Redesigning a nanobody against a Pseudomonas DUF1987 protein

The target was a DUF1987 domain-containing protein from an unclassified Pseudomonas, represented by this sequence: MDNVYIEATATSPEIDFRFDQNLLSMKGESYPENAAAFYSPIVEQLRTYLAGKEGATITANIALAYFNSSSTKMLFSIFDALDQCAEDGNGIEVNWYYDEEDETIFEFGEELKADFTSIVFNDRPITT

The starting nanobody, numbered sequentially rather than by an antibody scheme, was: QVQLQESGGGLVQAGGSLRLSCAASGSTSSIKETGWYRQAPGKEREFVAAISRRGNTHYADSVKGRFTISRDNAKNTVYLQMNSLKPEDTAVYYCAVWVSFRDGLDYWGQGTQVTVSS

Co-folded model of the target and the binder:
């Protein structure tokens, strides 16, 4: 499985999935005009990478400074894939970075925790 | 159960200013974020600016430094001050509120036309 790198744009985050190192990263802002077009191929590649893994340890660093409602279904799809992989016998650790002044990002993270209980979800507040 | 009414659109020359208003009524306590979006003919709707319940603001790069979003809680009204307007800002501007994270559920206003002539 080849690594995935997508450069950030003004409306979409950097995607840096180092599958050969079990390190996943998303960074930036997410309000693409067509969220499904941006995220669907990324979710497909992620699911392919996760398929059939057993006993792996995977770290995901999620540092989305902002995202709008158009991105949320796709973010839930990413976390669903990670959670299923954890249920399949892997260690999945997610570092959720958020500006501690931004209640929306934190509250969204709380909903992810409630839905996806097999991953290790770490709150990582940052100060700006 | 949230109703939104936009106002303040119109025709303005390039370099000019307009202030849009979005008045909310109904179940306003459920609102997590209020935003402005715009749609030019033949294009998809794009994000412009947003303000959270605690007053945190976010802007698209294309409008940073020119547009300011603000809120008057006593009137349940969110404003978009648009300065240094360009012909590229011509669009129908929509107010939207985000009420459910899980479903991405939002309510939308009917839109207000902004036309910037060169």
């Amino acid at each position: 499985m080849d690594n995935v790198y997508i450069e950030a744009t003004a409306t979409s985050p950097e995607i840096d999935f180092r599958f050969d190192q079990n390190l996943l990263s998303m960074k930036g802002e997410s309000y693409p005009e067509n969220a499904a077009a941006f995220y669907s191929p990324i979710v497909e590649q992620l699911r392919t990478y996760l398929a059939g893994k057993e006993g792996a340890t995977i770290t995901a660093n999620i540092a989305l400074a902002y995202f709008n409602s158009s991105s949320t279904k796709m973010l839930f799809s990413i976390f669903d894939a990670l959670d299923q992989c954890a249920e399949d016998g892997n260690g999945i650790e997610v570092n959720w970075y958020y500006d501690e002044e931004d209640e929306t990002i934190f509250e969204f993270g709380e909903e992810l925790k409630a839905d996806f209980t097999s991953i290790v979800f770490n709150d990582r507040p940052i100060t700006t | 159960q949230v109703q939104l009414q936009e106002s303040g659109g119109g025709l303005v020359q390039a370099g000019g200013s307009l202030r849009l208003s979005c008045a909310a009524s109904g179940s306003t306590s459920s609102i997590k974020e209020t935003g402005w979006y715009r749609q030019a003919p033949g294009k998809e709707r794009e994000f412009v600016a947003a303000i959270s319940r605690r007053g945190n603001t976010h802007y698209a790069d294309s409008v940073k430094g020119r547009f300011t979003i603000s809120r008057d809680n006593a009137k349940n009204t969110v404003y978009l001050q648009m300065n240094s307007l360009k012909p590229e800002d011509t669009a129908v501007y929509y107010c939207a509120v985000w009420v459910s994270f899980r479903d991405g559920l939002d309510y939308w206003g009917q839109g207000t036309q902004v036309t910037v002539s060169s």

All structures and effects on binding described here came from computational prediction, and none was measured in a laboratory.

Round 1. His58Tyr + Trp98Asp + Phe101Trp ranked better than the starting design and became the current lead. In CDR2, Tyr58 gave up histidine's hydrogen bond to target Asp102 but lay against target Tyr31 as well as Tyr66. In CDR3, Asp98 traded broad packing around target Asn68 for a hydrogen bond to target Ser69, while the larger Trp101 reached target Phe76 and stayed on Phe108. The nanobody also shifted, and no single replacement could be credited.

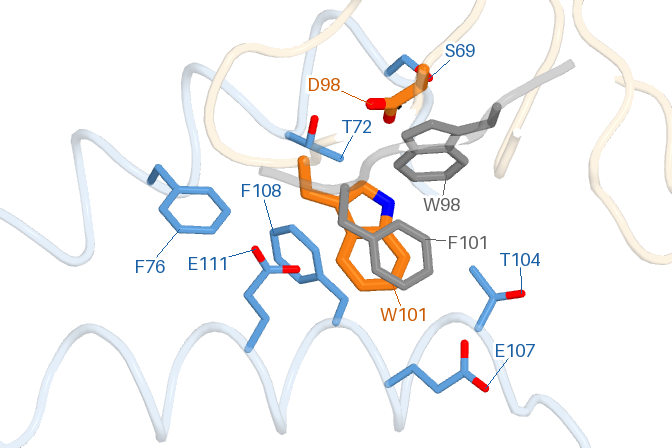
Phe101Trp and Trp98Asp are shown near target Ser69, Thr72, Phe76 and Phe108, with old side chains gray, new ones orange and target residues blue. Here and below, any dashes link polar atoms that lie close in one sampled model; the description keeps to bonds found in a majority of the models.

Round 2. With Arg102Asn + Gly104Gln, predicted binding was far weaker. In the current lead, Arg102 of CDR3 rested on target Phe76 and formed a salt bridge with target Asp115, while Gly104 only grazed the target helix around Thr72. The variant could not be placed reliably. A shorter, neutral asparagine cannot make that salt bridge, which may have mattered, although glutamine could also have crowded the helix.

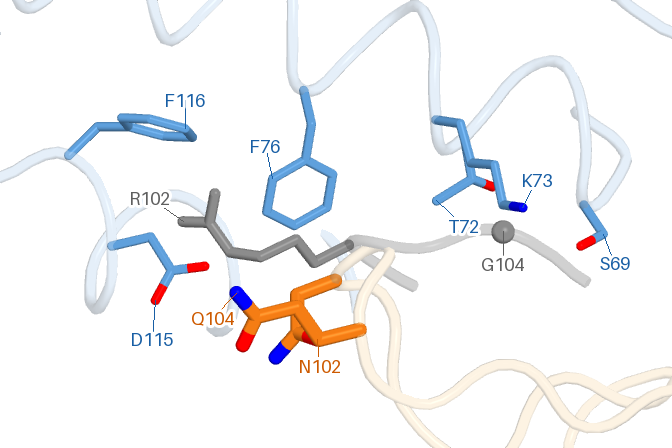
Arg102Asn and Gly104Gln are shown with target Thr72, Lys73, Phe76 and Asp115.

Round 3. Tyr58Ile + Trp101Ser was predicted to be highly damaging, and no dependable binding geometry emerged. The nanobody gave up the aromatic ring that had met target Tyr31 and Tyr66, along with the indole that had spanned target Phe76 and Phe108. Reduced packing surface was a plausible cause, though the effects of the replacements could not be separated.

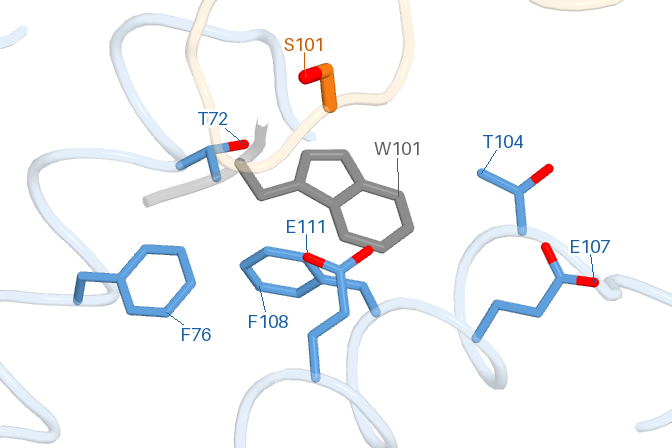
Trp101Ser is shown with target Thr72, Phe76, Phe108 and Glu111.

Round 4. Glu33Leu + Asp98Asn + Trp101Val ranked far worse than the current lead. The nanobody's Glu33, in CDR1, had hydrogen-bonded to target Tyr66 and Ser69, and its Asp98 to the same serine. A leucine side chain cannot form such bonds, asparagine removes a charge, and valine covers much less surface than tryptophan. Any of these might have contributed, but the modelled complex was too uncertain to tell.

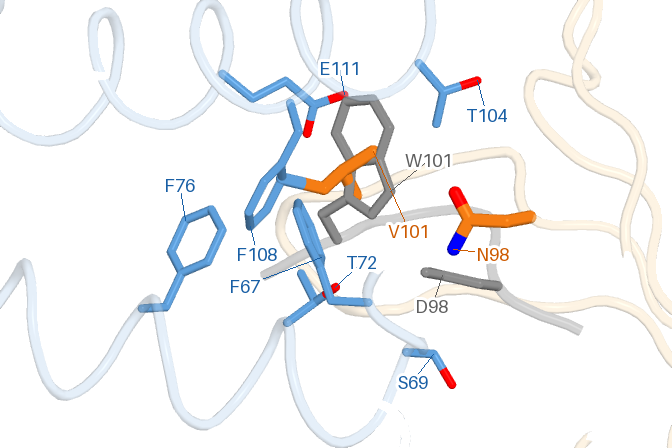
Trp101Val and Asp98Asn appear beside target Ser69, Thr72, Phe76 and Phe108.

Round 5. Arg54Lys + Tyr58Asp + Asp103Trp was computed to be strongly unfavorable, leaving the nanobody without a settled position. Its Arg54 had bonded to the backbone of target Glu101, and its Asp103 had only brushed target Lys73. Aspartate at position 58 removed the ring that met the target's tyrosines and may have brought a repelling charge near target Glu29.

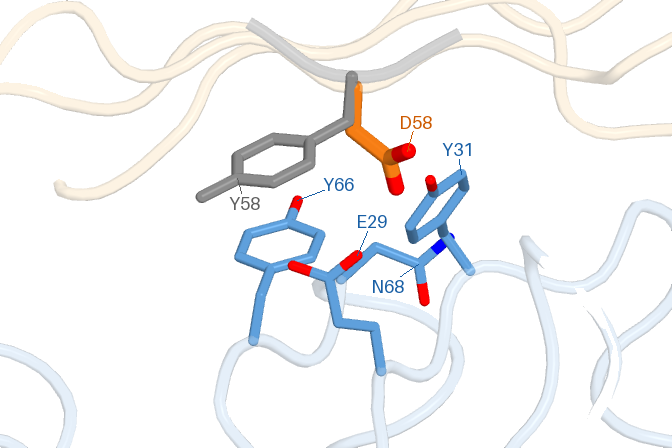
Tyr58Asp is overlaid on the earlier design's pose, near target Glu29, Tyr31 and Tyr66.

Round 6. For Tyr59Arg + Arg102Gly, predicted binding was much weaker, and the new contacts could not be trusted. Tyr59 of CDR2 had made only glancing contact with target Thr11 and Tyr31. The more obvious loss was at position 102, where glycine has no side chain to cover target Phe76 or pair with target Asp115, but a cost at position 59 remained possible.

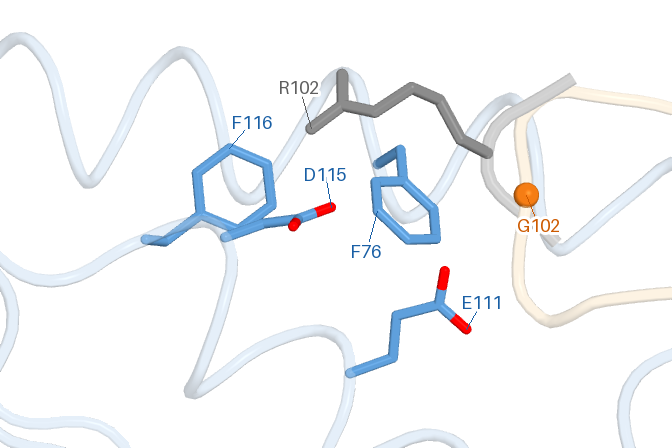
Arg102Gly is overlaid on the earlier design's pose, near target Phe76, Asp115 and Phe116.

Round 7. Glu33Pro + Asp98Trp + Trp101Phe ranked far worse and yielded no convincing complex. It restored the starting CDR3 while removing the nanobody glutamate that had bonded to target Tyr66 and Ser69. Since the starting design had docked with Trp98 and Phe101, the proline, which also restricts the backbone, was a reasonable suspect, though it was not tested alone.

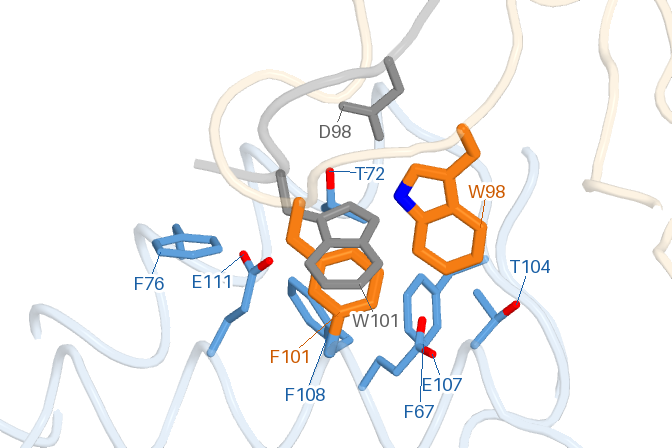
Trp101Phe and Asp98Trp are shown with target Phe67, Thr72, Phe76 and Phe108.

Round 8. Arg53Lys + Trp101Thr + Arg102Tyr was computed to be unfavorable. Lys53 kept the positive charge but not the salt bridge to target Glu107, and Thr101 scarcely reached target Glu111. Tyr102 leaned on that glutamate instead of engaging target Phe76 and Asp115. New salt bridges, from nanobody Lys32 to target Glu107 and nanobody Arg38 to target Glu33, apparently did not make up for the losses.

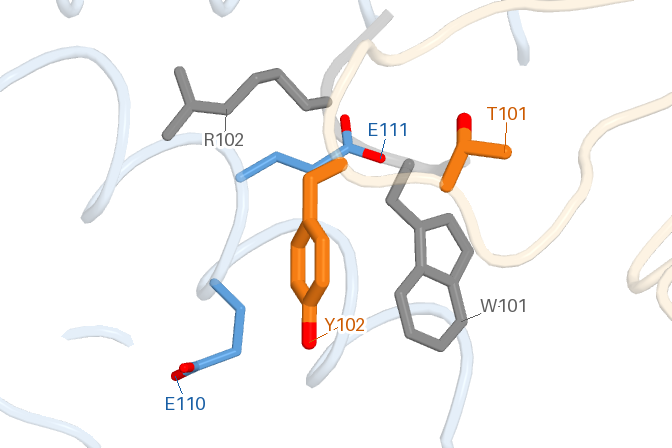
Trp101Thr and Arg102Tyr appear near target Glu110 and Glu111, with the old binder overlaid on the new pose.

Round 9. Tyr59Gly + Leu105Ile was predicted to be severely damaging, with no reliable placement on the target. Leu105 of CDR3 had lain against target Ser69, whereas Tyr59 had hardly met the target. These modest contacts did not explain so large an effect. Glycine's flexibility or isoleucine's branching near the backbone may have altered the nanobody's own loops.

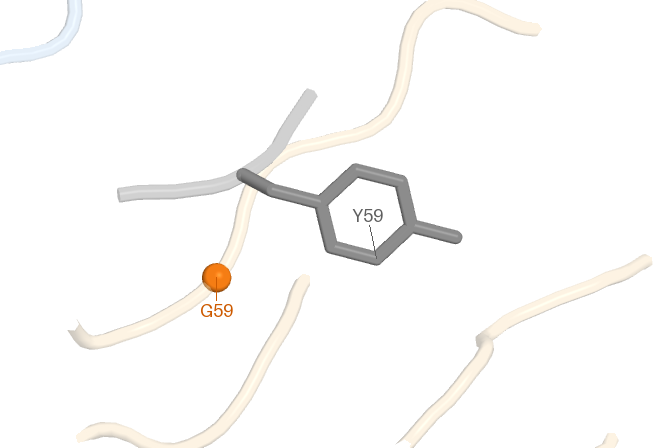
Tyr59Gly is shown with no target residue close enough to be drawn.

Round 10. Tyr58Phe + Tyr59Trp ranked far worse than the current lead. Phe58 still sat against target Tyr31 and Tyr66, and Trp59 skimmed target Thr11 and Tyr31 as its predecessor had. The contacts therefore offered no explanation, and keeping both positions aromatic was evidently not enough.

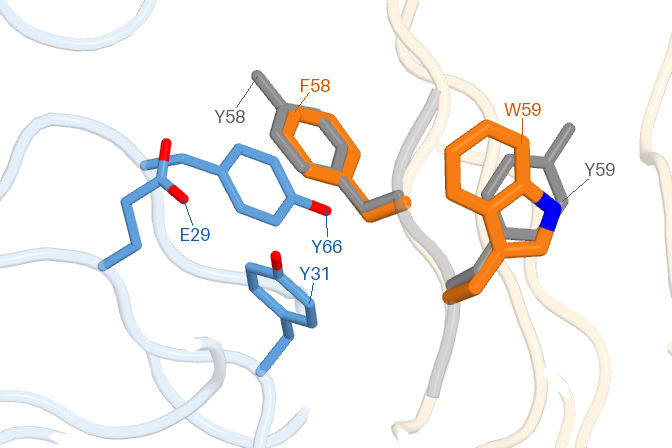
Tyr58Phe and Tyr59Trp appear beside target Glu29, Tyr31 and Tyr66.

Round 11. After Arg53Phe + Tyr58Arg, predicted binding was far weaker, and the nanobody's orientation was unresolved. Phenylalanine could not reproduce the salt bridge from Arg53 to target Glu107. At position 58, a flexible, charged chain replaced a flat ring and perhaps suited target Tyr31 and Tyr66 less well.

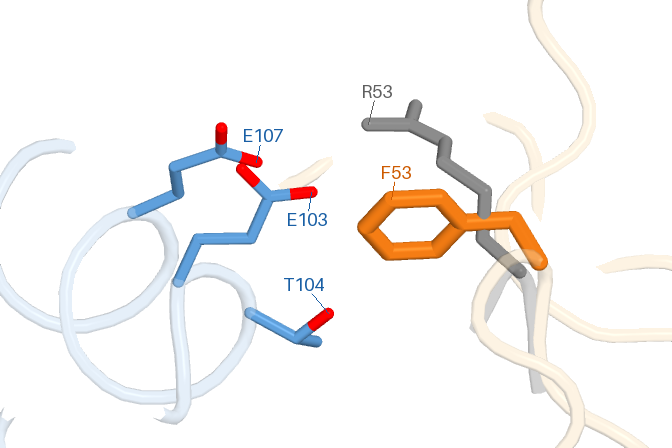
Arg53Phe is overlaid on the earlier design's pose, near target Glu103, Thr104 and Glu107.

Round 12. Arg54Tyr + Leu105Phe was computed to be favorable, and both replacements entered the current lead. Where Arg54 had bonded to the backbone of target Glu101, Tyr54 lay along the target helix at Glu103, Thr104 and Glu107. Phe105 lost leucine's contact with target Ser69. The nanobody shifted, bringing its Phe47 onto target Tyr66 and breaking the bonds from its Glu33 to target Ser69. The new helix packing was a plausible source of the gain, but was not isolated.

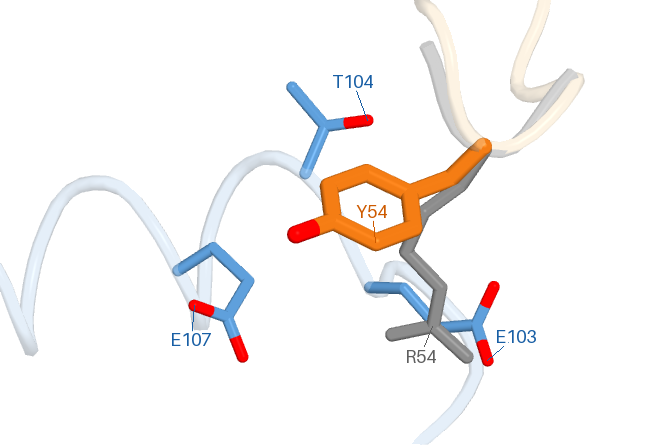
Arg54Tyr appears near target Glu103, Thr104 and Glu107, with the old binder overlaid on the new pose.

Round 13. Tyr54Phe + Tyr59Phe + Gly104Ser ranked far worse than the new lead and gave no trustworthy structure of the complex. The changes were chemically small: hydroxyls left the ring on the target's Thr104 helix and the ring near target Tyr31, and a short side chain appeared near target Ser69. The hydroxyls or glycine's backbone freedom may have mattered, but the earlier contacts did not reveal which.

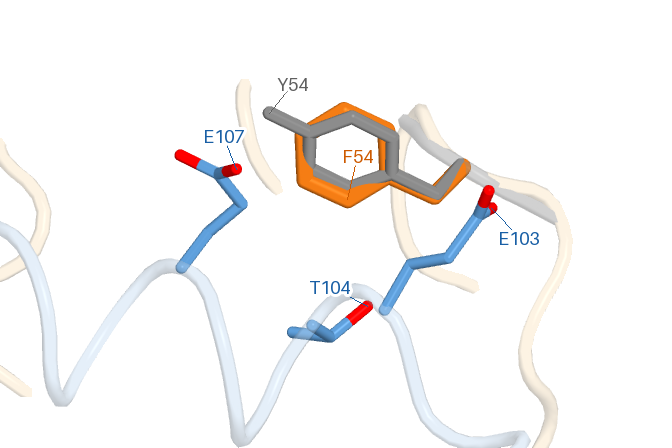
Tyr54Phe is overlaid on the earlier design's pose, near target Glu103, Thr104 and Glu107.

Round 14. With Asn56Ser + Asp98Gly + Trp101Tyr, predicted binding was weaker. Ser56 hydrogen-bonded to target Asp102 and Thr104 but lacked asparagine's bonds to the target backbone, and Gly98 lost the bond to target Ser69. Tyr101 preserved much of tryptophan's role, including the backbone hydrogen bond to target Thr72 and packing against target Phe108. The cost may therefore have come from the lost polar contacts.

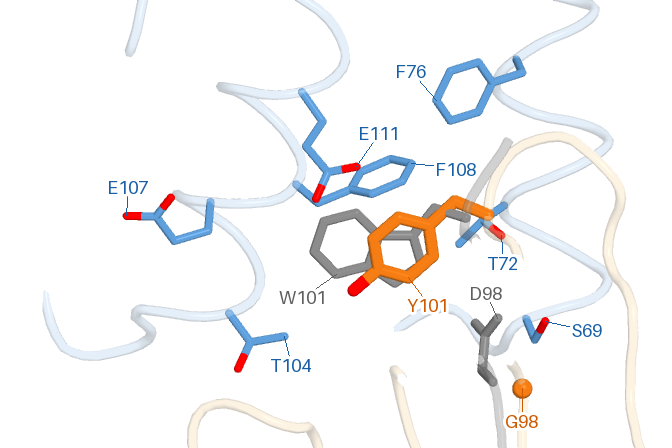
Trp101Tyr and Asp98Gly are shown with target Ser69, Thr72, Phe76 and Phe108.

Round 15. Asp98Trp + Trp101Phe + Phe105Leu, a return to the starting CDR3, was predicted to be very damaging. The nanobody moved, and Trp98 regained broad packing around target Asn68 at the expense of the hydrogen bond to target Ser69. Phe101 stayed on target Phe108 but lost hold of Thr72, while position 105 had no lasting contact before or after. This supported the lead's CDR3 replacements as a group.

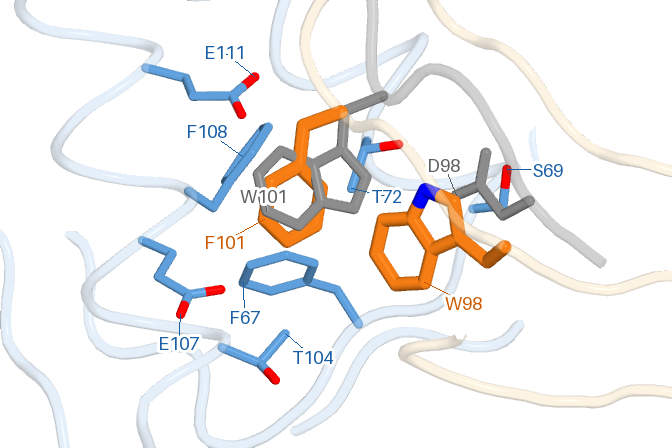
Trp101Phe and Asp98Trp appear beside target Phe67, Ser69, Thr72 and Phe108.

Round 16. Tyr54Asp + Tyr59Phe was computed to be strongly unfavorable. Asp54 formed a hydrogen bond to target Thr104, but gave up tyrosine's packing along the helix and put a negative charge close to target Asp102. Phe59 remained at the fringe near target Tyr31. Repulsion and lost packing were a likely explanation, although the missing hydroxyl at position 59 could have contributed.

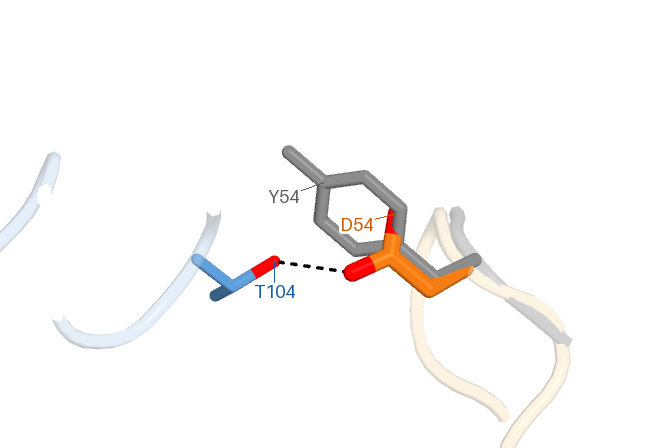
Tyr54Asp appears near target Thr104, with the old binder overlaid on the new pose.

Round 17. Tyr58Arg + Arg102Gly left predicted binding far weaker and the docking uncertain. In the current lead, Tyr58 lay against target Tyr66 and hydrogen-bonded to target Asp102, while the nanobody's Arg102 engaged target Phe76 and Asp115. Disturbing both patches probably removed too much support, consistent with the earlier variants that carried either replacement.

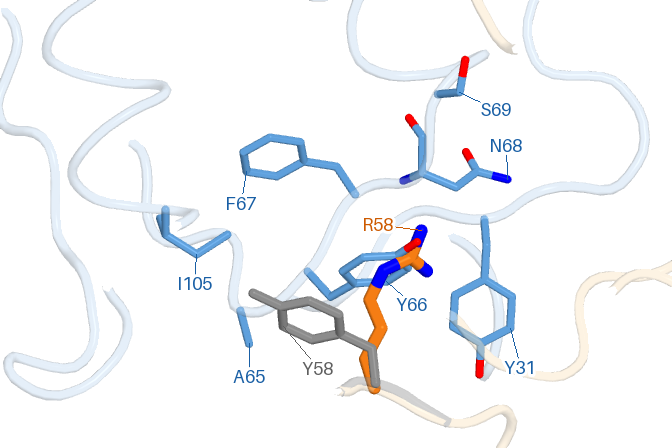
Tyr58Arg is overlaid on the earlier design's pose, near target Tyr31, Tyr66 and Asn68.

Round 18. Ser52Thr + Arg53Ser ranked better, and both replacements were kept. Thr52 retained serine's hydrogen bond and packing with target Thr104 while adding a methyl group. Arg53 no longer had a stable target partner in the current lead, and Ser53 had none either. Elsewhere, the nanobody's Glu33 stopped packing against target Tyr66. These contacts did not account for the improvement.

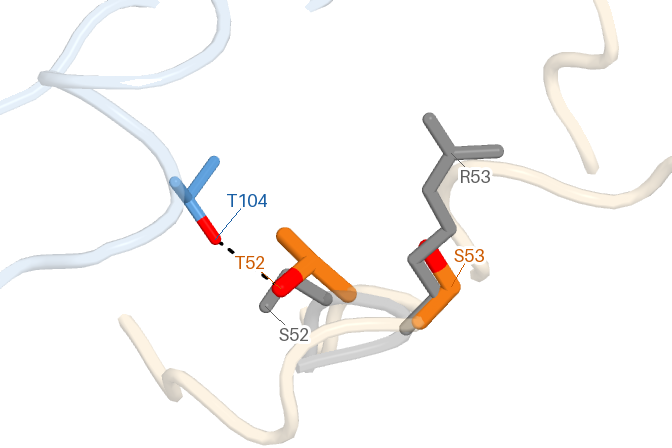
Ser52Thr and Arg53Ser are shown with target Thr104.

The best design carried Ser52Thr + Arg53Ser + Arg54Tyr + His58Tyr + Trp98Asp + Phe101Trp + Leu105Phe, accumulated in rounds 1, 12 and 18. It ranked far better than the start, and its interface was predicted with confidence.

Its sequence was: QVQLQESGGGLVQAGGSLRLSCAASGSTSSIKETGWYRQAPGKEREFVAAITSYGNTYYADSVKGRFTISRDNAKNTVYLQMNSLKPEDTAVYYCAVDVSWRDGFDYWGQGTQVTVSS

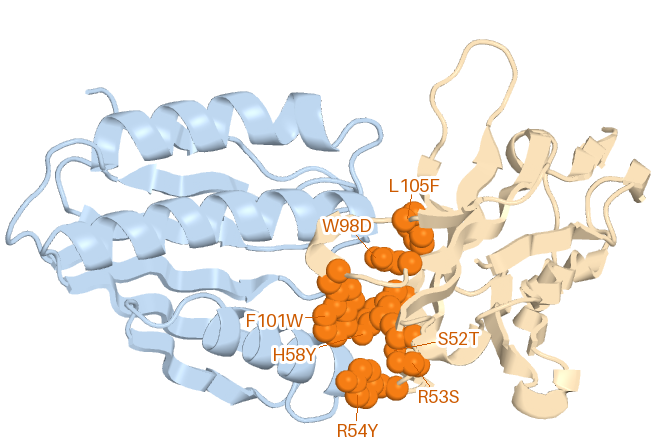
The final complex is shown with the target pale blue, the nanobody pale orange and side chains that differ from the start as orange spheres.

In CDR3, the predictions favored a large aromatic residue, Trp101, across the target helices bearing Thr72 and Phe108. Beside it, the long, positive Arg102 covered target Phe76 and paired with Asp115. A short hydrogen-bond acceptor, Asp98, suited target Ser69, which Phe105 also touched in the final model.

In CDR2, they favored tyrosine at position 54 along the target's acidic helix and at position 58 against target Tyr66 and Asp102, with the small, polar Thr52 and Asn56 bonding to target Thr104. Position 53 needed no positive charge in the final pose. The nanobody's Glu33 and framework Tyr37 supplied hydrogen bonds to target Tyr66 and Asn68 respectively, and framework Phe47 met target Tyr31 and Tyr66.

The predictions disfavored variants with small side chains at nanobody position 101, aspartate at 54 or 58, or the loss of Glu33 or Arg102. Every variant that replaced Tyr59 or Gly104 also ranked far worse, despite their slight contacts. Because replacements always came in combination, these preferences were inferences about each position rather than separate tests of it.